# Side-chain changes in an antibody Fv designed against toxin ParE1/3/4

Our target is toxin ParE1/3/4 from Sphingomonas.

Target sequence: MTRSIWSASALADLGDIDRYFQDRSPDFARRVGASAIDAARLLADSPYLGPAFAGEIRKWSIRGTEYFILYRPVPDGVDIVRVMHSRRDTPHES

Starting design: VH: EVQLVESGGGLVQPGGSLRLSCAASGFTHSVSNAHWVRQAPGKGLEWVASIDLYSGTTSYADSVKGRFTISADTSKNTAYLQMNSLRAEDTAVYYCARPLYYLDDDDEIIEERDYWGQGTLVTVSS VL: DIQMTQSPSSLSASVGDRVTITCRASQSIYYSLAWYQQKPGKAPKLLIYSYRNRQSGVPSRFSGSRSGTDFTLTISSLQPEDFATYYCQQTDLDNFRWTFGQGTKVEIK

Structure prediction before any mutation:
């Protein structure tokens, strides 16, 4: 049986998303969370679907959001490493 | 079979140094946090340090900050605790713990499974 | 920093008694509270995660509940194997920290 194991960092990322949208768009935060879980299930069954990102880490865009999952394939599924926004650390394209 | 084995404990003089290891075997997942938790004789549990194995992000209890360094080698599935400037109050059994978090369910409940070692004794005494 | 104040520090009880242990957080926390059981010479054992969910294999006489910042572990009918020390523990995922309560030793009366 395939499984997705979430790092503490990835769980914290989901909490940050929820907290950021709490007063703005709580339904959107819930959908991002649900979509991240659904993506992790897909990846657990097909760990190599996402393109390579760095070393053994792969990347998967969460449909309908600006968020993506960083994950690592393992024998029994995937390890979910991060859930990140595409513009997390740089406000501009420079 | 999943196991965590701590090693590196022993008798050391005040001001000395010691390096603890926490080797994991039987894990198919190398993702997660590693925590060091200590227990002085006859006392309660005290969290010491943690590391996120992928990002390398670390955190420390105030009582050890600046003296202890947590690190990991993911290729060996091993976490370490470098303990410097040891004091008598650092005498304790040191446990390694690794929580695994499952989030495969629609009910939003994070299922947790904890793995703990059996501990390694550090004695700081003249 | 979150402080966890656990009470009582010890209690004496008989087999069959209902036992209640309380842990108070210094500020609001969410699902991040756990309860551990520890017997002498052994590593702690996770009983309850997310303040109310029993770990696999934990008997139904153990239950957890929350009211605001007060968290409660209840043993509905104490058994001989339940004489141990119990700890609440909070996980701060944002800062990657754990905090333990001071512990409650449950002794045979």
């Amino acid at each position: 049986m395939t499984r997705s194991i979430w790092s503490a960092s990835a769980l914290a990322d989901l909490g940050d998303i929820d907290r950021y949208f709490q007063d703005r768009s709580p339904d959107f935060a819930r959908r991002v969370g649900a979509s991240a879980i659904d993506a992790a299930r897909l990846l657990a069954d097909s760990p190599y679907l996402g393109p390579a990102f760095a070393g053994e880490i792969r990347k998967w865009s969460i449909r309908g959001t600006e968020y993506f999952i960083l994950y690592r394939p393992v024998p029994d599924g995937v390890d979910i490493v991060r859930v990140m926004h595409s513009r997390r650390d740089t406000p501009h394209e420079s | 079979e999943v196991q965590l084995v701590e090693s590196g404990g022993g008798l050391v003089q005040p001001g000395g140094s010691l390096r603890l290891s926490c080797a994991a075997s039987g894990f198919t997942h190398s993702v997660s946090n590693a925590h060091w938790v200590r227990q002085a004789p006859g006392k309660g549990l005290e969290w010491v340090a943690s590391i996120d194995l992928y990002s390398g992000t670390t955190s420390y209890a105030d009582s050890v900050k600046g003296r202890f360094t947590i690190s990991a080698d993911t290729s060996k599935n091993t976490a370490y605790l470098q303990m410097n400037s040891l004091r008598a109050e650092d005498t304790a059994v040191y446990y390694c713990a690794r929580p695994l978090y499952y989030l495969d369910d629609d009910d939003e409940i994070i299922e947790e499974r904890d793995y703990w070692g059996q501990g390694t004794l550090v004695t700081v005494s003249s | 920093d979150i402080q966890m104040t656990q009470s009582p520090s010890s209690l004496s009880a008989s087999v069959g008694d209902r036992v209640t242990i309380t842990c108070r957080a210094s500020q609001s926390i969410y699902y991040s509270l756990a309860w551990y059981q520890q017997k002498p010479g052994k590593a702690p054992k996770l009983l309850i995660y997310s303040y109310r969910n029993r770990q696999s294999g934990v008997p139904s006489r153990f239950s957890g509940s929350r009211s605001g910042t007060d968290f409660t572990l209840t043993i509905s009918s104490l058994q001989p194997e339940d004489f141990a020390t119990y700890y609440c523990q909070q996980t701060d995922l944002d800062n990657f920290r754990w905090t333990f309560g001071q512990g409650t030793k449950v002794e045979i009366k």

Every structure and binding outcome here comes from prediction, and none has been measured.

## L:L93H

We begin in CDR-L3. The prefixes H: and L: mark the heavy and light chains, each numbered sequentially, and unprefixed residues belong to the target. L:L93 rests on A8, L11 and A12 in a target helix, and the first candidate makes it histidine.

Should L:L93H be adopted, the target is predicted to be held far more tightly, so this becomes our working design. Histidine keeps L11 and A12 but lets go of A8. Elsewhere, H:V31 reaches I5 and L:F96 leaves S9. The contacts hardly explain so large a gain, though a compact, partly polar ring may suit this helix surface better than leucine.

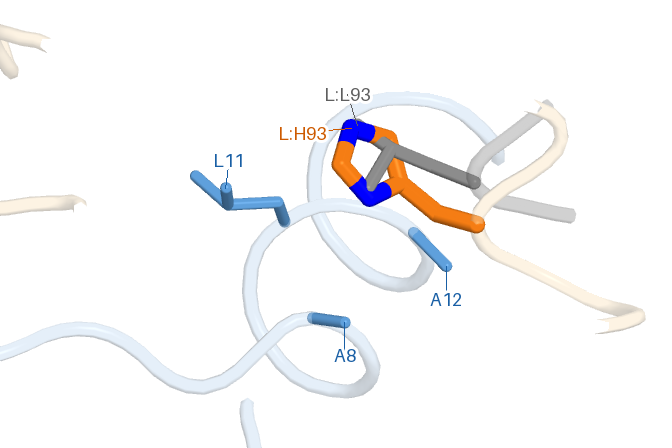
L:L93H beside A8, L11 and A12, with the old side chain in gray, the new one in orange and target residues in blue. Only one of the repeated predictions is pictured each time, with dashes for its possible hydrogen bonds; a bond that most other predictions lack is treated as absent in the text.

## H:H29S + H:L103I

Now two changes together. H:H29, in CDR-H1, lies against I5, V74 and D79 and hydrogen-bonds to D79. H:L103, in CDR-H3, pairs its backbone with that of S4 and touches I37.

Benchmarked against the working design, this candidate ranks lower for predicted binding, and we set it aside. Serine retains only I5. Isoleucine keeps the old contacts and adds W6 and R41, but H:D105 loses its backbone bond with T2. Either change could be responsible.

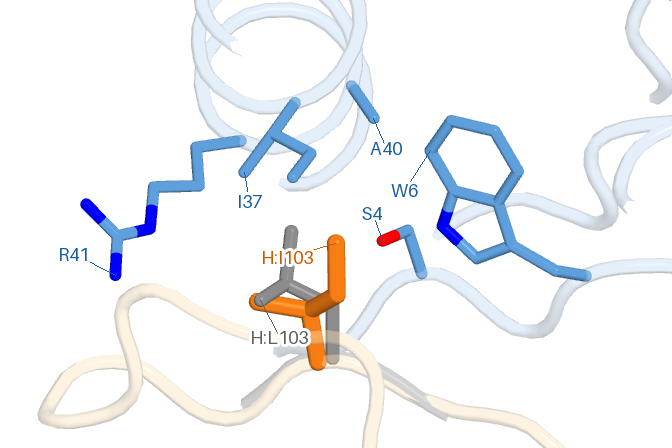
H:L103I with target residues S4, W6, I37, A40 and R41.

## H:L103I

Here is the isoleucine alone, replacing the leucine that bonds to S4 and leans on I37.

The predicted affinity of this candidate, set against the working design, comes out behind. Leucine stays. Notice that W6 and R41 are again added, and H:I110 even picks up I37, so touching more residues need not help. Isoleucine branches right beside the backbone, which may be awkward where the loop pairs with the target's strand.

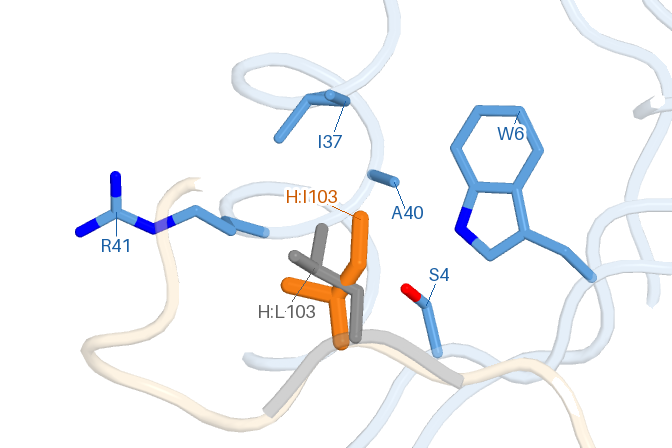
H:L103I near S4, W6, I37, A40 and R41 of the target.

## H:L100I

The same swap moves to H:L100, a CDR-H3 residue that sits on I5.

With H:L100I, the modelled association seems to hold at about the same level, and the working design stays as it is. Isoleucine still covers I5, while H:D104 settles against R3 and L:Y30 gains a hydrogen bond to Q22. This hydrophobic contact apparently accepts either shape.

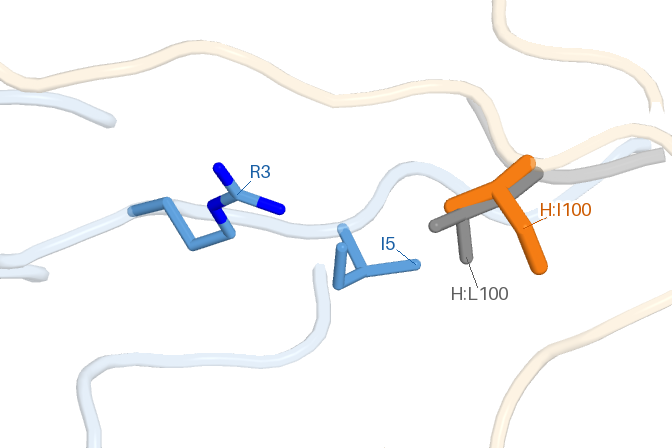
H:L100I with target residues R3 and I5.

## L:H93W

Back in CDR-L3, the histidine lying on L11 and A12 becomes tryptophan.

Computationally, this candidate binds far less favorably than the working design, and we drop it. No reliable pose emerges, so we have no new contacts to read. Plausibly, the double ring is too bulky to sit this close to the helix.

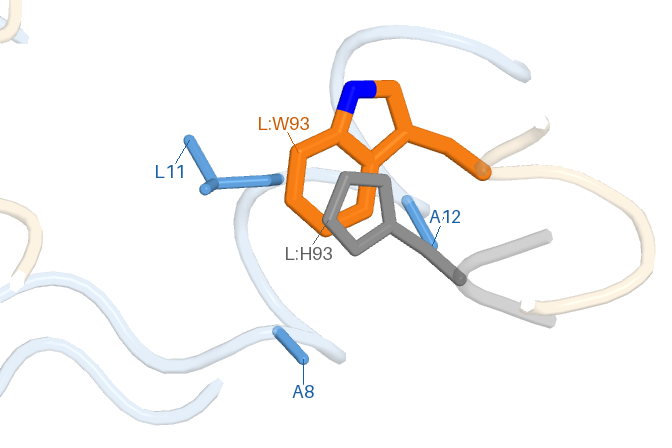
L:H93W with target residues A8, L11 and A12.

## H:H29S + L:H93F

Two histidines change here: H:H29, which touches I5, V74 and D79, and L:H93, which touches L11 and A12.

Should this pair be adopted, the target is expected to be held far more weakly, so both histidines remain. Serine only grazes R3, I5 and D79, while phenylalanine covers A8, L11 and A12. CDR-H3 shifts too, gaining contacts with A8 and I5 but losing the H:D104 salt bridge to R3 and the H:D105 backbone bond with T2. A looser grip on the start of the target chain may matter, but we cannot assign it to either change.

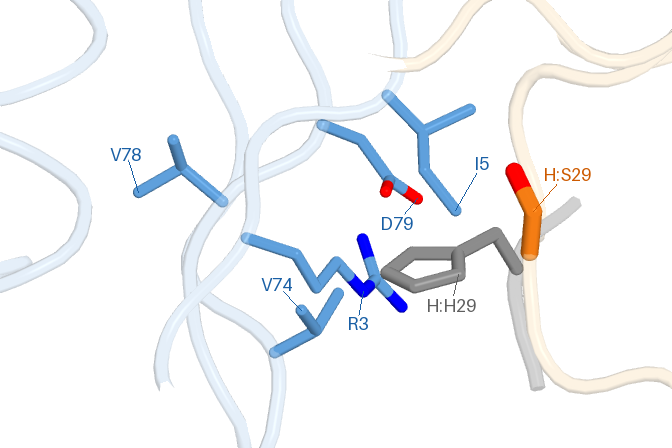
H:H29S with target residues R3, I5, V74, V78 and D79.

## H:D105Y

H:D105, in CDR-H3, makes that backbone bond with T2, and its negative charge lies close to that of D45. This candidate puts tyrosine there.

Benchmarked against the working design, it ranks far lower for predicted binding and is not kept. The complex has no dependable pose. Any relief from removing the like charge seems outweighed, perhaps because a large ring disturbs the loop where it meets T2.

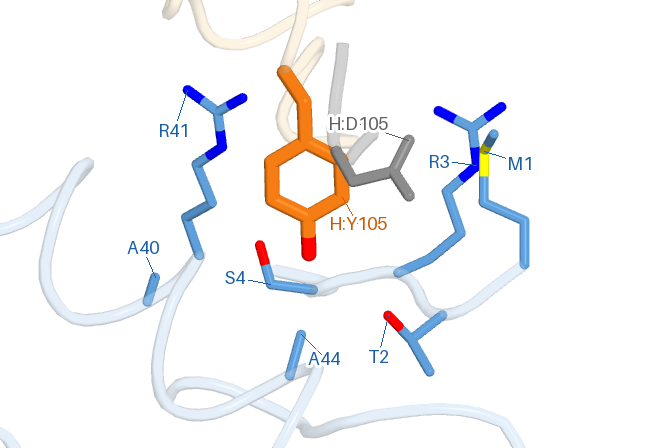
H:D105Y with target residues M1, T2, R3, S4, A40, R41 and A44.

## L:H93F

Next, phenylalanine alone replaces the histidine on L11 and A12.

The computed affinity comes out far behind that of the working design, with no trustworthy pose, and histidine stays. So this change is harmful even without H:H29S. Leucine, tryptophan and phenylalanine all trail histidine, which suggests that the site rewards modest size with some polarity over hydrophobic surface alone.

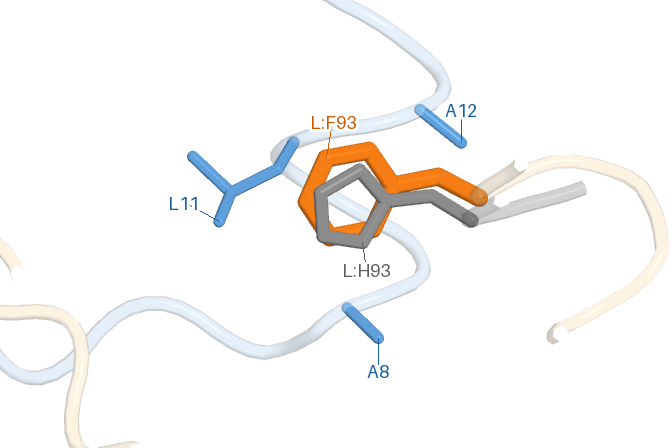
L:H93F with target residues A8, L11 and A12.

## L:S32N

We move to CDR-L1, where L:S32 has no lasting contact with the target, and make it asparagine.

With L:S32N, the predicted association seems to improve, and this becomes the working design. Asparagine makes no lasting contact either, and H:H29 actually loses its hydrogen bond to D79. The contacts do not explain the gain; an indirect effect on loop shape is one possibility.

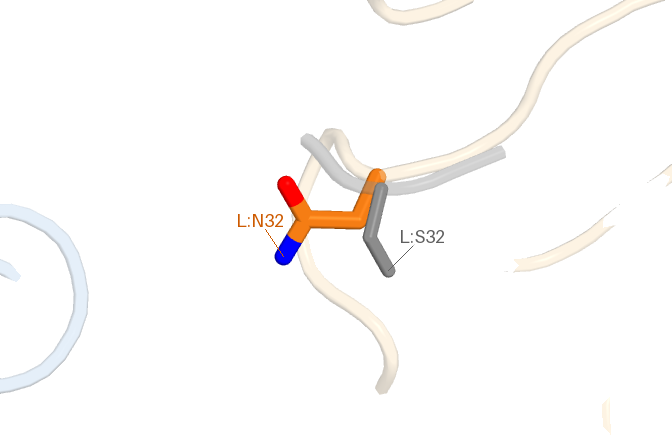
L:S32N, with no target residue close enough to be drawn.

## H:V31S + L:H93L

H:V31, in CDR-H1, nestles against I5, S7 and D79. It becomes serine, while L:H93, on L11 and A12, returns to leucine.

Computationally, this candidate binds far less favorably than the working design, and neither change is kept. Serine merely brushes R72, and leucine lies on A8 and L11. Hydrogen bonds form to D79 and S9, but the salt bridge to R3, the H:D107 bond to R41 and the L:Y30 contact with R19 all go. Undoing the histidine probably contributes, although we cannot separate its share from the valine's.

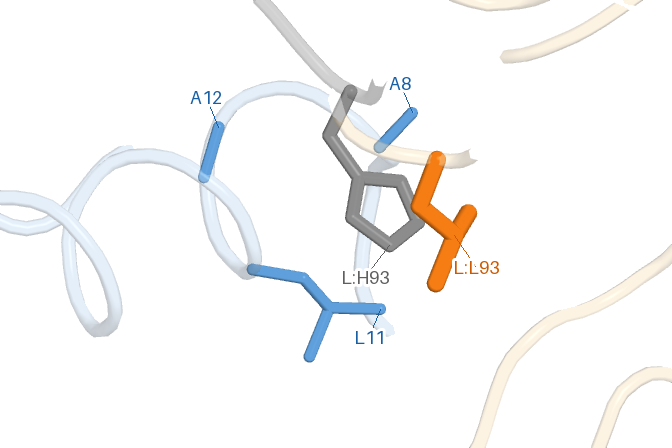
L:H93L with target residues A8, L11 and A12.

## H:D107N

H:D107, in CDR-H3, hydrogen-bonds through its backbone to R41. Asparagine offers nearly the same shape without the charge.

Should H:D107N be adopted, the target is predicted to be held far more weakly, so we keep aspartate. Asparagine has no stable contact with the target, though H:H29 gains V74. Why would a side chain affect a backbone bond? The negative charge may draw the loop toward R41, or help hold the loop in shape.

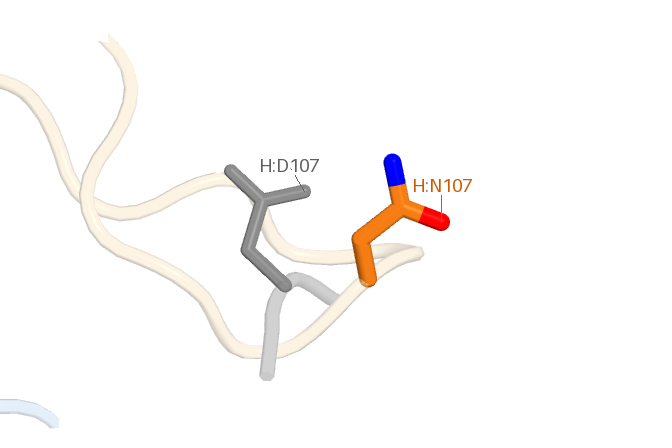
H:D107N, with the old binder laid onto the new pose and no target residue close enough to be drawn.

## H:E108D + L:D94G

H:E108, in CDR-H3, only skims I37 and R41. L:D94, in CDR-L3, forms a salt bridge with R19 but also sits near the negatively charged D16.

Benchmarked against the working design, this candidate ranks higher for predicted binding, and we carry both changes forward. The shorter H:D108 skims the same residues, and glycine just grazes A12. H:H29 touches V74 and regains its bond to D79. Escaping repulsion from D16 may be worth more than the lost salt bridge, but neither change is tested alone.

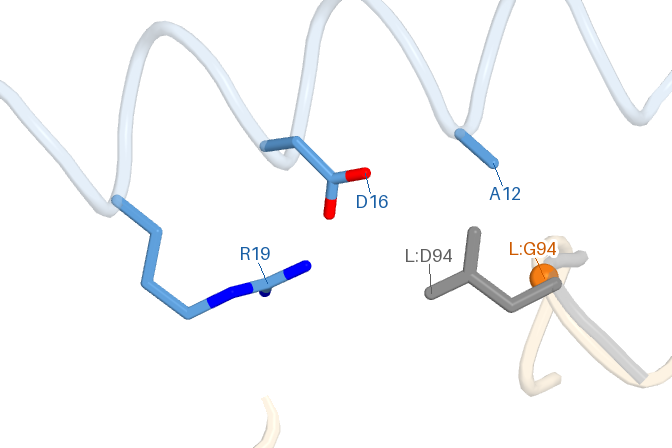
L:D94G with target residues A12, D16 and R19.

## H:L103I in the updated design

In the current working design, H:L103 pairs with the S4 backbone and touches both I37 and R41. Again it becomes isoleucine.

This time the predicted affinity comes out far behind, and leucine remains. Isoleucine adds W6, and H:D105 gains a hydrogen bond to the T2 backbone, but L:Y31 loses its bond to D18. Since isoleucine trails in both backgrounds, its branching probably fits poorly here.

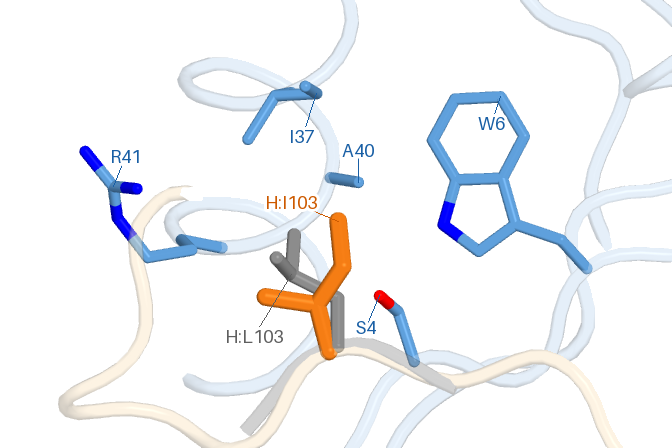
H:L103I with S4, W6, I37, A40 and R41 of the target.

## H:Y54K

Over in CDR-H2, H:Y54 rests on V81 in a target strand. This candidate makes it lysine.

With H:Y54K, the modelled association seems to deteriorate sharply, and we keep tyrosine. No convincing pose is found. A flexible, charged chain is probably a poor cover for valine, and it would bring a positive charge near R72.

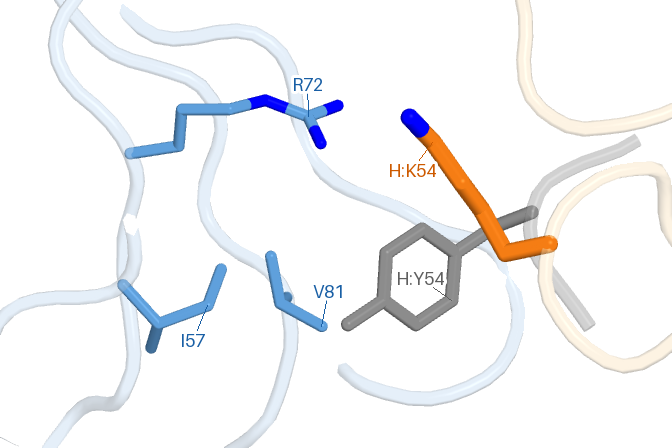
H:Y54K, with the variant laid onto the earlier design's pose, near I57, R72 and V81.

## H:H29S + H:V31S

Both changes here are in CDR-H1. H:H29 contacts I5, V74 and D79, with a hydrogen bond to the last, and H:V31 touches S7 and D79.

Computationally, this candidate binds less favorably than the working design, and we leave it behind. H:S29 has no persistent contact, H:S31 keeps only D79, and H:D104 loses M1 and its salt bridge to R3. The serines may be too small to cover this patch, though their separate effects are unknown.

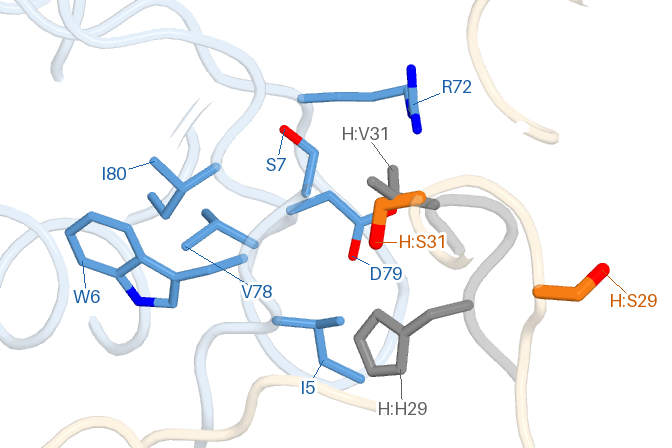
H:V31S and H:H29S with target residues I5, W6, S7, R72, V78, D79 and I80.

## L:W98Y

L:W98, in CDR-L3, makes no regular contact with the target. It becomes tyrosine.

Should L:W98Y be adopted, the target is expected to be held more tightly, so this is our new working design. Tyrosine only brushes A8, and L:F96 loses that residue. However, L:Y30 now lies against Q22, and L:D92 forms a salt bridge with R19. The smaller ring may let the light-chain loops settle better along the helix.

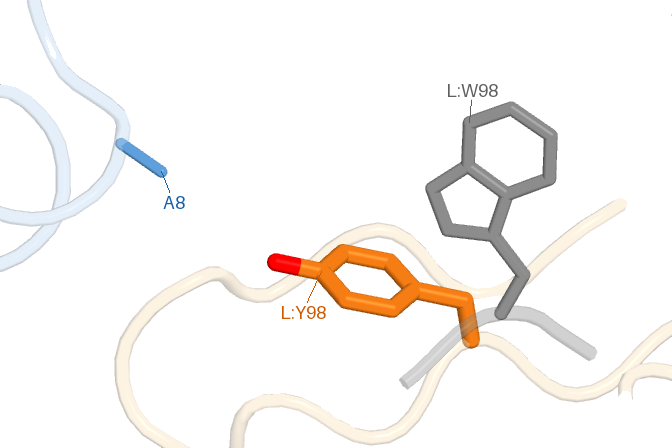
L:W98Y with target residue A8.

## H:Y54F + H:Y101T

H:Y54 covers V81, while H:Y101, in CDR-H3, pairs its backbone with W6 and lays its ring against W6 and L11. One loses its hydroxyl, the other its ring.

Benchmarked against the working design, this candidate ranks far lower for predicted binding, and both tyrosines stay. There is no reliable pose to inspect. Losing the ring over W6 and L11 looks the more drastic change, but we cannot rule out the hydroxyl.

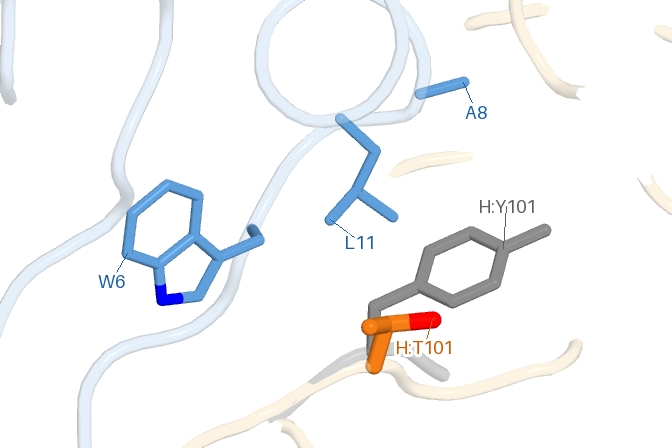
H:Y101T with target residues W6, A8 and L11.

## The resulting design

The best design overall carries L:L93H, L:S32N, H:E108D, L:D94G and L:W98Y. It is predicted to bind far better than the starting design, with a confidently modelled interface.

Final design: VH: EVQLVESGGGLVQPGGSLRLSCAASGFTHSVSNAHWVRQAPGKGLEWVASIDLYSGTTSYADSVKGRFTISADTSKNTAYLQMNSLRAEDTAVYYCARPLYYLDDDDDIIEERDYWGQGTLVTVSS VL: DIQMTQSPSSLSASVGDRVTITCRASQSIYYNLAWYQQKPGKAPKLLIYSYRNRQSGVPSRFSGSRSGTDFTLTISSLQPEDFATYYCQQTDHGNFRYTFGQGTKVEIK

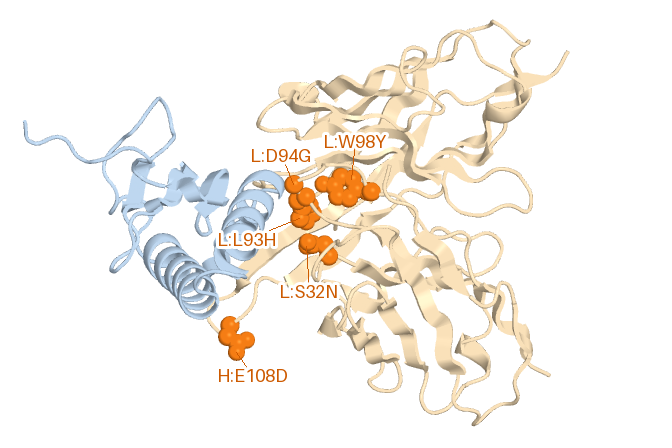
The whole final complex, with the target in pale blue, the binder in pale orange and the side chains that differ from the start as orange spheres.

## What this target wants

The predictions favor a CDR-H3 that runs along the target's first strand, with H:Y101 and H:L103 pairing with the W6 and S4 backbone. Hydrophobic side chains cover I5, W6, L11 and I37: leucine or isoleucine at H:100, tyrosine at H:101, leucine at H:103 and isoleucine at H:110. Aspartates complete the loop, with H:D104 bridging to R3 and H:D105 and H:D107 reaching R41.

Along the first helix, the predictions favor histidine at L:93 over A8, L11 and A12, supported by L:Y30 and L:Y31 at D18 and Q22, and by L:D92 at R19. L:N32 and L:Y98 seem to help indirectly, and L:G94 and H:D108 are favored as a pair. H:Y54 over V81 is worth keeping. So, less certainly, are H:V31 and H:H29, which change only in pairs; H:H29 is not among the final design's main contacts.

The predictions disfavor purely hydrophobic or bulky residues at L:93, isoleucine at H:103, tyrosine at H:105, asparagine at H:107 and lysine at H:54. Throughout, they appear to reward side-chain fit and well-placed charge more than added contact.